# Nanobody edits against a Cytophagales leucine-rich repeat protein

A surface that mixes charged side chains, hydrophobic patches and exposed backbone poses a chemical problem: a binder must cover the greasy parts while giving partners to the polar groups it buries. The target here, a leucine-rich repeat domain-containing protein from Cytophagales (possibly one domain of it), presents such a surface. The binder is a nanobody.

Target sequence: MNEAANDEKILQLLKTDDHKNIELAFQLCIGLKGKYGEVLTKVLRKHVLPCLRYGLETEYIENLEELNLTHENLKIFPSEILRLKKLRGLRMWHNQLKEIPPEISQLTNLEALSLQYNQLTTLPKEISQLTKLRDVYLYGNKFSKEEKSRILQLLPQNCDVRFKKMYNDT

Starting nanobody: EVQLVESGGGLVQAGGSLRLSCAASGSSSLILYMGWYRQAPGKQRVVVASISYRGSADYSNSVKGRFTISRDNAKNTVYLQMNSLKPEDTAVYYCWLVNLSDNEYWGQGTQVTVSS

Backbone model:
Amino acid sequence: MNEAANDEKILQLLKTDDHKNIELAFQLCIGLKGKYGEVLTKVLRKHVLPCLRYGLETEYIENLEELNLTHENLKIFPSEILRLKKLRGLRMWHNQLKEIPPEISQLTNLEALSLQYNQLTTLPKEISQLTKLRDVYLYGNKFSKEEKSRILQLLPQNCDVRFKKMYNDT
Amino acid sequence: EVQLVESGGGLVQAGGSLRLSCAASGSSSLILYMGWYRQAPGKQRVVVASISYRGSADYSNSVKGRFTISRDNAKNTVYLQMNSLKPEDTAVYYCWLVNLSDNEYWGQGTQVTVSS
């Protein structure tokens, strides 16, 4: 079977919203040992978390400066993304996160962090180590007023920390 | 109880300037956001500008570049400098705030009238 025929069948699996089909597609790509075409390469790169879990396209993925994981039904912070040291922007809003791990400090280039509409009650003190942060969105979570005060003390003074949806928020 | 007192409204000719101020009293917790809404005759109340405790300001497109919002956290007071006023800016202007407990408070409103 030629390379184009293999790629087309894998592409059909990736077009589904089915988790099992996406896993099968990635397993098939591992079996090809990187012998797949440019079209499949570009589609795989859109599946950032599977790429990290299965070890595909890692050089491209680890060089990302922006990552959008909005509406991914995440209950737990995906520790795989801590490998993305070049991230400047991370969007994780509309998930079910209850906590952010202390290891968030490993993403030292973060400038923007969108966490609105999760289930957070705290942020780790280590978030203060993200000295490049300029925008943090936190509304639609479960922070107490005491925690909001603590967060305002932790984050850089020139960081815009948003506890309420305002005009022109996206 | 939290009270908001607006001042600085009035009648002004088109192209003129006004400065609104609003002092908040009675809040036991930090005021996260202060701002201004306006309601023109026959229209719904809409946002004009807001400012965070840390000084980050947002403006509606209709006033951007002409209005400047600022706040004095020691006095719990918000200001709106309104330059290059147009007849379309005629409205009742309402002071607004949100504290750490997510409670919202509104002023009674001050009339701004811009004549052509």
């Amino acid at each position: 079977m030629n390379e184009a025929a293999n790629d087309e069948k894998i592409l059909q699996l990736l077009k589904t919203d089915d988790h099992k089909n996406i896993e099968l597609a990635f397993q098939l790509c591992i079996g090809l040992k990187g012998k797949y075409g440019e079209v499949l390469t570009k589609v795989l790169r859109k599946h950032v978390l599977p790429c990290l879990r299965y070890g595909l396209e890692t050089e491209y993925i680890e060089n990302l400066e922006e990552l959008n994981l909005t509406h991914e039904n995440l209950k737990i912070f995906p520790s795989e993304i801590l490998r993305l040291k070049k991230l400047r922007g991370l969007r994780m809003w509309h998930n079910q996160l209850k906590e952010i791990p202390p290891e968030i400090s490993q993403l030292t280039n973060l400038e923007a962090l969108s966490l609105q509409y999760n289930q957070l009650t705290t942020l780790p003190k280590e978030i203060s180590q993200l000295t490049k942060l300029r925008d943090v969105y936190l509304y639609g979570n479960k922070f107490s007023k005491e925690e909001k005060s603590r967060i305002l003390q932790l984050l850089p003074q020139n960081c815009d920390v948003r506890f309420k949806k305002m005009y022109n928020d996206t | 109880e939290v009270q908001l007192v607006e001042s600085g409204g009035g009648l002004v000719q088109a192209g003129g300037s006004l400065r609104l101020s609003c002092a908040a009293s009675g809040s036991s917790s930090l005021i996260l956001y202060m701002g201004w809404y306006r309601q023109a005759p026959g229209k719904q109340r809409v946002v004009v500008a807001s400012i965070s405790y840390r000084g980050s300001a947002d403006y509606s497109n209709s006033v951007k570049g002409r209005f400047t919002i600022s706040r004095d956290n020691a006095k719990n007071t918000v200001y709106l400098q309104m330059n290059s006023l147009k007849p379309e800016d005629t409205a009742v202007y309402y002071c607004w705030l949100v504290n750490l407990s997510d409670n919202e408070y509104w002023g009674q409103g001050t009339q701004v009238t811009v004549s052509s």

All structures and effects on binding are computed, and none has been tested at the bench. Numbering runs sequentially along each chain and follows no antibody scheme.

The site on the target runs from a helix carrying Lys145, Lys148 and Leu152, through a loop and a short strand carrying Asp160 and Arg162, into a loop from Phe163 onward. Each step edits the nanobody and is compared with the baseline, the best design up to that point.

## 1. R54E and V98I

Binder Arg54, in CDR2, hydrogen-bonds to the backbone of target Leu152, Leu155, Pro156 and Gln157. Binder Val98, in CDR3, rests against target Lys164.

The pair is computed to be strongly unfavorable and is discarded. No reliable pose emerges. Arginine can donate hydrogen bonds to several backbone carbonyls, whereas glutamate would repel them, which makes R54E the likelier cause, although V98I is not tested separately.

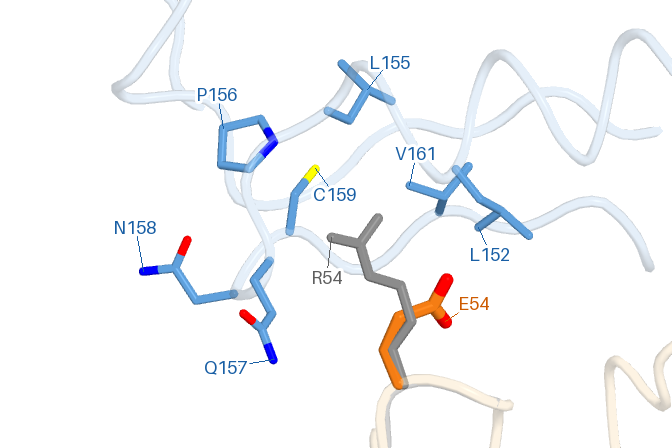
R54E overlaid on the baseline pose near target Leu152, Pro156 and Gln157, with the old side chain gray, the new one orange and target residues blue. Each close-up shows one of several predicted models, with close polar atoms joined by dashes; the text follows the consensus of the predictions, so the two can differ.

## 2. Y33V

Binder Tyr33, in CDR1, hydrogen-bonds to the backbone of target Phe163 and lies against Lys164 and Met166.

The edit is predicted to be neutral, and the baseline stands. Valine keeps only the contact with target Lys164. New contacts may compensate: binder Ser52 reaches target Asp160 and Met166, and binder Arg54 settles against Asp160.

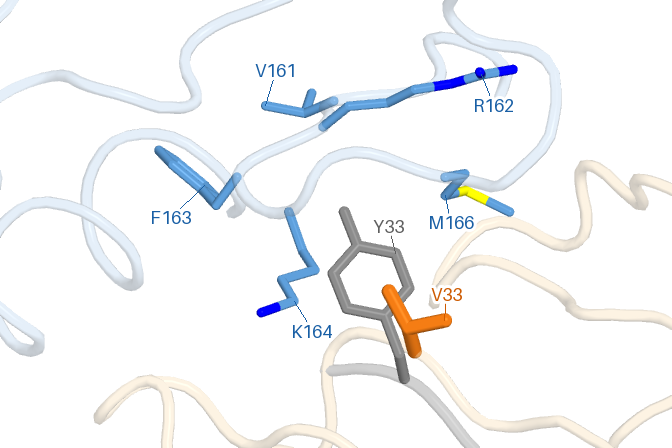
Y33V beside target Phe163, Lys164 and Met166.

## 3. Y33N and Y59Q

Binder Tyr33 again starts against target Phe163, Lys164 and Met166. Binder Tyr59, in CDR2, uses its backbone to hydrogen-bond to target Asn168.

The modelled interaction gets stronger, and this variant becomes the baseline. Both new side chains only graze the target, but binder Ser52 gains a hydrogen bond to target Asp160, binder Arg54 packs against the same aspartate, and binder Asp58 bonds to the backbone of target Tyr167. Removing bulky rings may let CDR2 seat better, though neither edit can be credited alone.

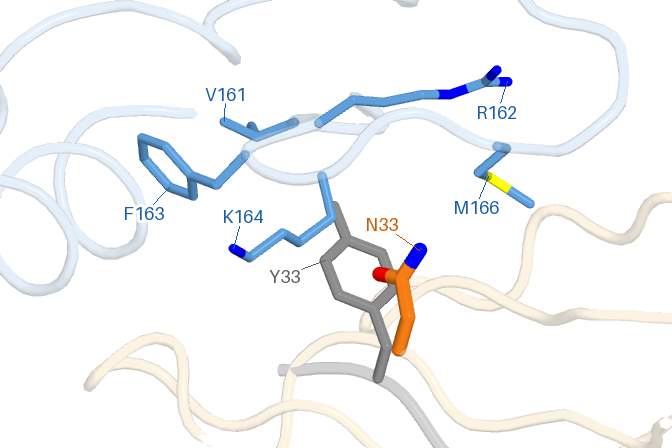
Y33N near target Phe163, Lys164 and Met166.

## 4. R54G and S101Q

Binder Arg54 now hydrogen-bonds to Gln157 and to the backbone of Leu152, Pro156 and Cys159 on the target. Binder Ser101, in CDR3, just brushes target Lys145.

This variant ranks far worse and is dropped. The model cannot place it with confidence. Glycine removes all of the arginine's side-chain hydrogen bonds, a plausible cause, but the glutamine may contribute.

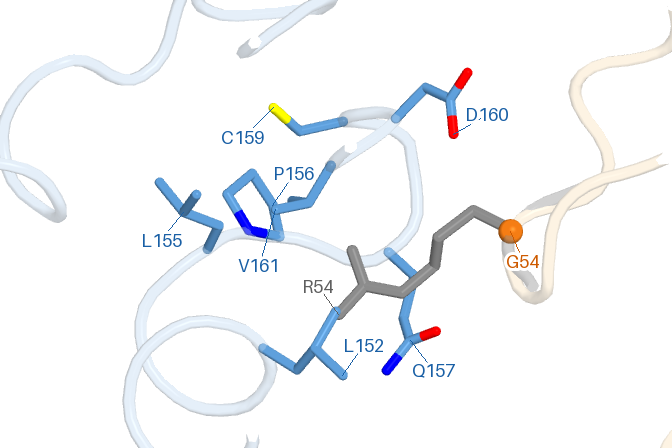
R54G overlaid on the baseline pose, with target Leu152, Pro156, Gln157 and Cys159.

## 5. S52T

Binder Ser52, in CDR2, makes a hydrogen bond to target Asp160.

Threonine is predicted to be beneficial and is carried forward. It keeps that bond and adds packing against target Asp160 and Met166, while binder Arg54 gives up its packing on Asp160. The extra methyl group probably fills space without displacing the hydroxyl.

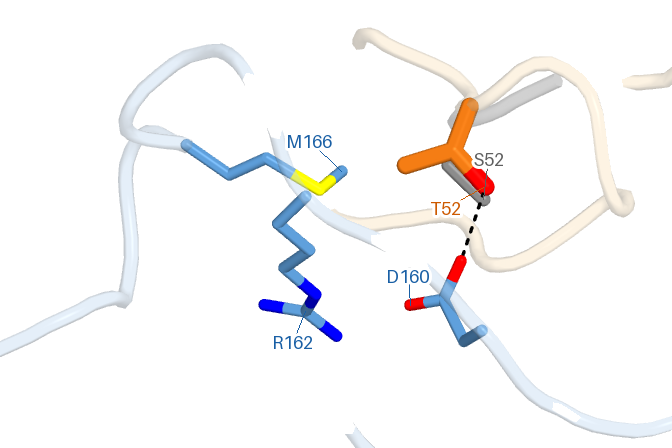
S52T with target Asp160, Arg162 and Met166.

## 6. S101K

Binder Ser101 sits at the edge of the interface, in faint contact with target Lys145.

With lysine here, the nanobody is much less likely to bind, by the model, so serine stays. No dependable pose is found. Repulsion from target Lys145 is a reasonable inference, and it suggests that even a marginal position can be sensitive to charge.

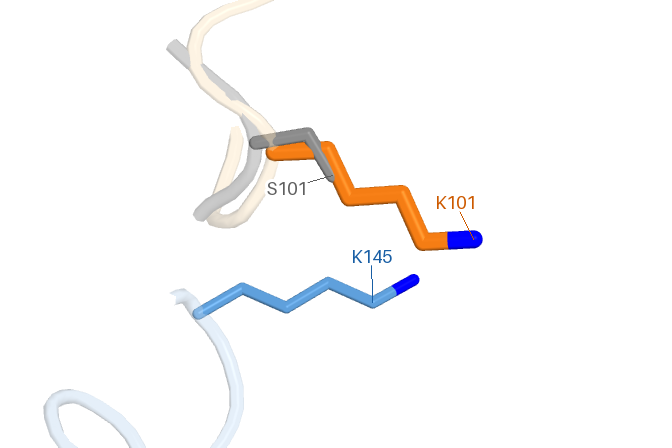
S101K overlaid on the baseline pose next to target Lys145.

## 7. T52Y and Y53L

Binder Thr52 hydrogen-bonds to target Asp160 and packs against it and Met166. Its CDR2 neighbor Tyr53 leans on target Leu152.

The combination ranks worse and is set aside. Binder Leu53 still meets target Leu152, but Tyr52 lies against target Arg162 and the pose shifts. Binder Asp58 loses its bonds to the backbone of target Tyr167 and Asn168, despite new contacts from binder Ser29, Ser50 and Ser56. The tyrosine may be too large for the threonine's niche, although the two edits are not separated.

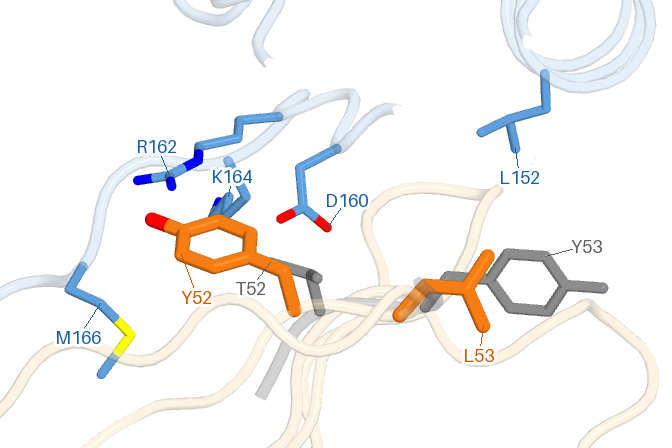
T52Y and Y53L with target Leu152, Asp160, Arg162 and Met166.

## 8. L30I and S56G

Binder Leu30, in CDR1, scarcely reaches target Leu152. Binder Ser56, in CDR2, hydrogen-bonds to target Asp160 and Arg162.

Together the edits are computed to be favorable, and both enter the baseline. Binder Ile30 packs against target Leu152, while Gly56 loses the serine's bonds and only skims target Asp160 and Met166. Better hydrophobic contact or a more accommodating CDR2 turn could outweigh that loss; the share of each is unknown.

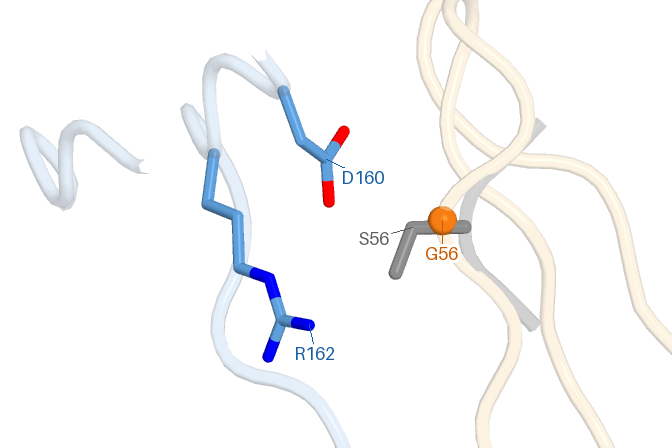
S56G near target Asp160 and Arg162.

## 9. L32P and S50N

Binder Leu32, in CDR1, packs against target Phe163. Binder Ser50, in CDR2, lightly touches target Met166.

The modelled interaction gets weaker, and neither edit is kept. Pro32 hardly reaches target Phe163, and Asn50 makes only glancing contacts. Binder Tyr53 leaves target Leu152, and the salt bridge to target Lys164 passes from binder Asp102 to Glu104. Lost hydrophobic packing is a likely reason, and proline may also distort the loop.

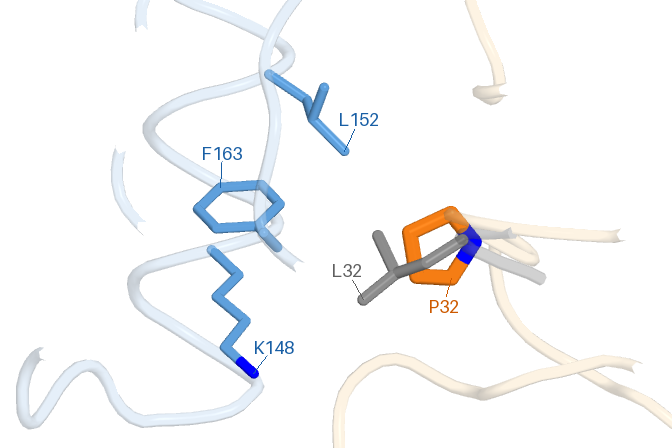
L32P with target Lys148, Leu152 and Phe163.

## 10. L32R

Binder Leu32 again starts against the ring of target Phe163.

Arginine is predicted to be severely deleterious and is rejected. The complex has no credible pose. The edit probably forces a positive charge into a hydrophobic contact flanked by target Lys148 and Lys164.

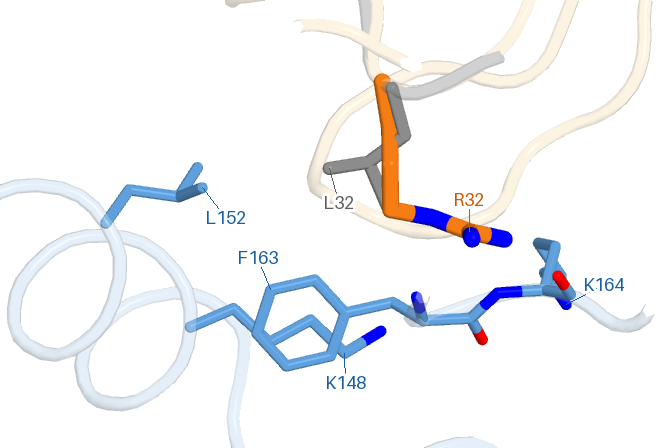
L32R overlaid on the baseline pose among target Lys148, Leu152, Phe163 and Lys164.

## 11. L32N and I51Y

Binder Leu32 covers target Phe163, while binder Ile51, in CDR2, has minimal contact with target Met166.

The variant ranks far below the baseline, which is retained. No pose is well supported. A polar amide should cover a phenyl ring less well than leucine does, consistent with the preceding two steps, but the bulky Tyr51 could also disturb the binder.

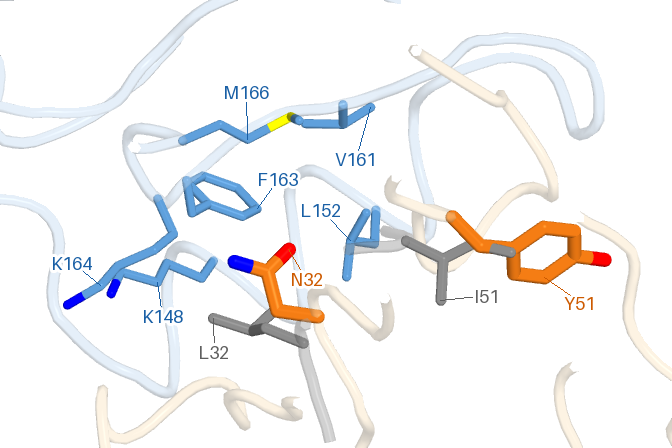
L32N and I51Y overlaid on the baseline pose near target Phe163 and Met166.

## 12. G56F

Binder Gly56 lies at the fringe of target Asp160 and Met166.

Phenylalanine is computed to be highly unfavorable, so glycine remains. The ring packs against target Asn158, Cys159 and Asp160, and the pose shifts. Binder Thr52 loses its hold on target Asp160 and Met166. New contacts, including a salt bridge from binder Asp58 to target Arg162, do not compensate. The ring appears to push CDR2 out of place.

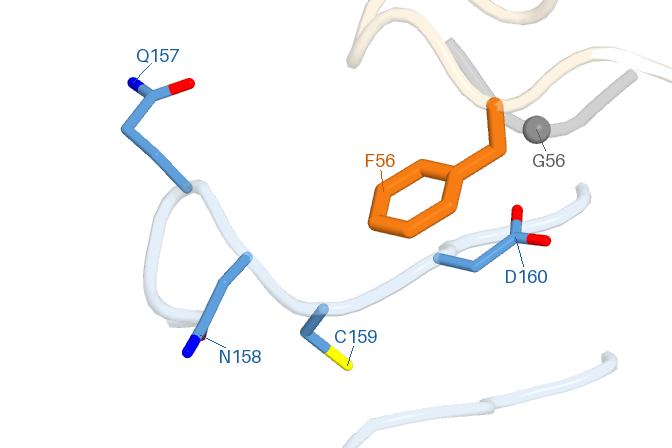
G56F beside target Asn158, Cys159 and Asp160.

## 13. R54N and G56N

Binder Arg54 bonds to the backbone of target Leu152, Pro156 and Cys159, and binder Gly56 skims target Asp160 and Met166.

By the model, the double asparagine variant is far less likely to bind, and it is not adopted. Its placement is unresolved. Asparagine can donate hydrogen bonds but lacks arginine's reach and charge, and added bulk at position 56 may compound the loss.

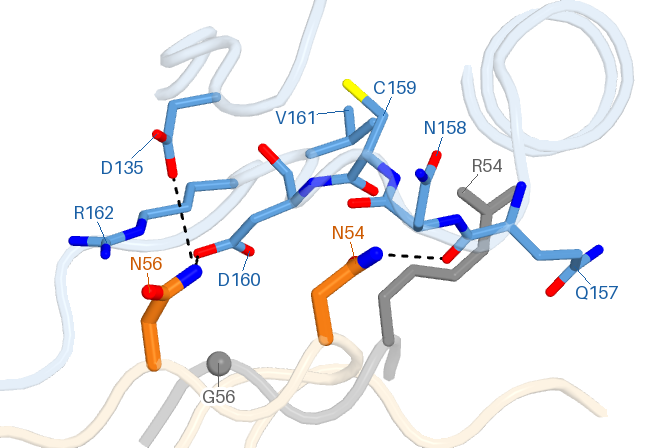
R54N and G56N overlaid on the baseline pose along target Gln157 to Arg162.

## 14. S101D

Binder Ser101 makes only slight contact with target Lys145.

The modelled interaction is essentially unchanged, and the baseline keeps serine. Aspartate packs against target Lys145 and forms a salt bridge with it. An exposed ion pair may barely repay the cost of shedding water, which would explain why the opposite charge is tolerated here without a predicted gain.

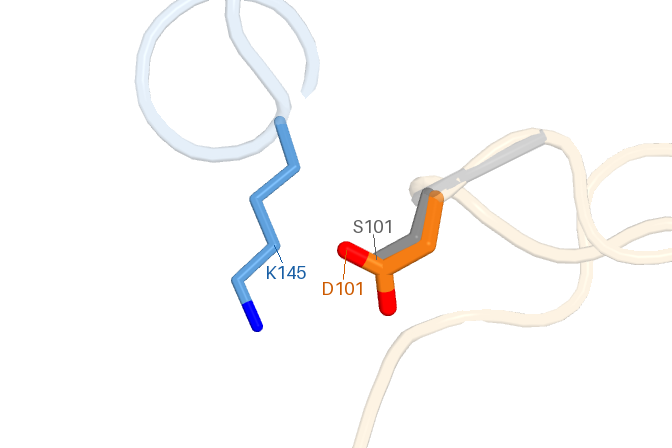
S101D next to target Lys145.

## 15. T52S and G56S

Binder Thr52 bonds to target Asp160 and packs against it and Met166, while binder Gly56 hardly touches either. Both edits restore starting residues.

The reversion is predicted to be deleterious and is not kept. Both serines hydrogen-bond to target Asp160, but position 52 no longer packs against it, and binder Gln59 loses a backbone bond to target Asn168. Losing the methyl group fits step 5, so the result does not establish a separate benefit for glycine.

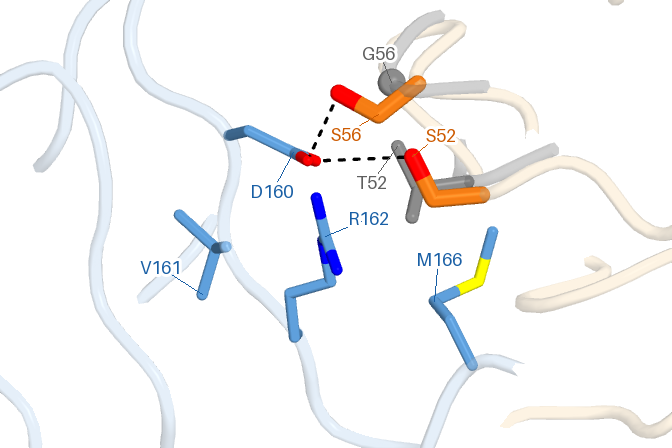
T52S and G56S with target Asp160, Arg162 and Met166.

## 16. G56I and D58G

Binder Gly56 sits loosely by target Asp160 and Met166. Binder Asp58, in CDR2, packs along target Met166 to Asn168 and hydrogen-bonds to the Asn168 side chain and the backbone of Tyr167 and Asn168.

The pair ranks much worse and leaves the baseline in place. No convincing pose results. Crowding at position 56 and removal of the aspartate's hydrogen bonds are both plausible causes.

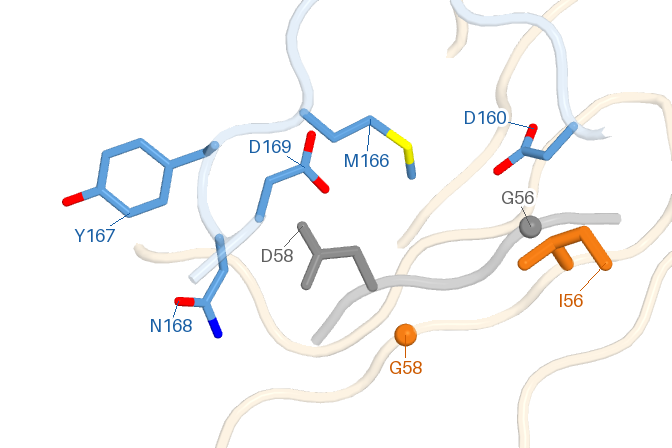
D58G and G56I overlaid on the baseline pose near target Asp160, Met166, Tyr167 and Asn168.

## What the predictions favor

The best design comes from step 8 and carries L30I, Y33N, S52T, S56G and Y59Q. It ranks far better than the start, and its predicted interface is moderately confident.

Final nanobody: EVQLVESGGGLVQAGGSLRLSCAASGSSSIILNMGWYRQAPGKQRVVVASITYRGGADQSNSVKGRFTISRDNAKNTVYLQMNSLKPEDTAVYYCWLVNLSDNEYWGQGTQVTVSS

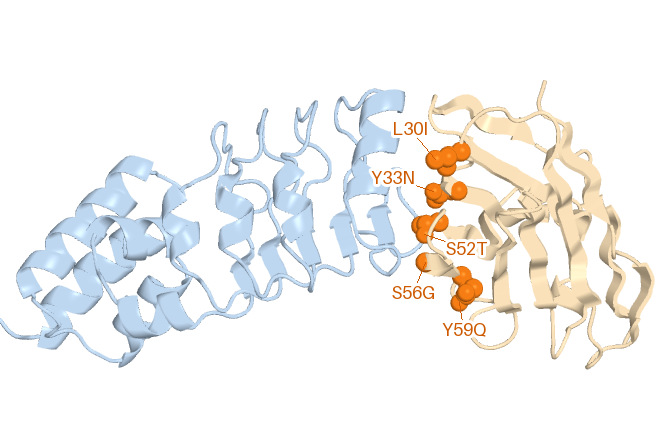
The whole final complex, with the target pale blue, the binder pale orange and side chains that differ from the start as orange spheres.

In CDR2, the predictions favor a long, positive hydrogen-bond donor at position 54, facing the backbone of target Leu152, Pro156 and Cys159. Every variant lacking this arginine ranks far worse, though each carries a second edit. Position 52 suits threonine, whose hydroxyl meets target Asp160 while its methyl adds packing near Met166. Binder Asp58 supplies hydrogen-bond acceptors to target Tyr167 and Asn168, and position 56 is best kept small.

The modelled hydrophobic contacts are binder Leu32 on target Phe163, binder Ile30 and Tyr53 on target Leu152, and framework Val47 on target Tyr167. In CDR3, Val98, Leu100 and Asp102 engage the target lysines, with the aspartate bridging Lys148 and Lys164. The tyrosine at binder position 33 appears dispensable.

The predictions argue against positive charge at binder positions 32 and 101 and against a large ring at 56. Less firmly, because the edits are paired, they also disfavor proline or a polar residue at 32, a ring at 52 and loss of the aspartate at 58.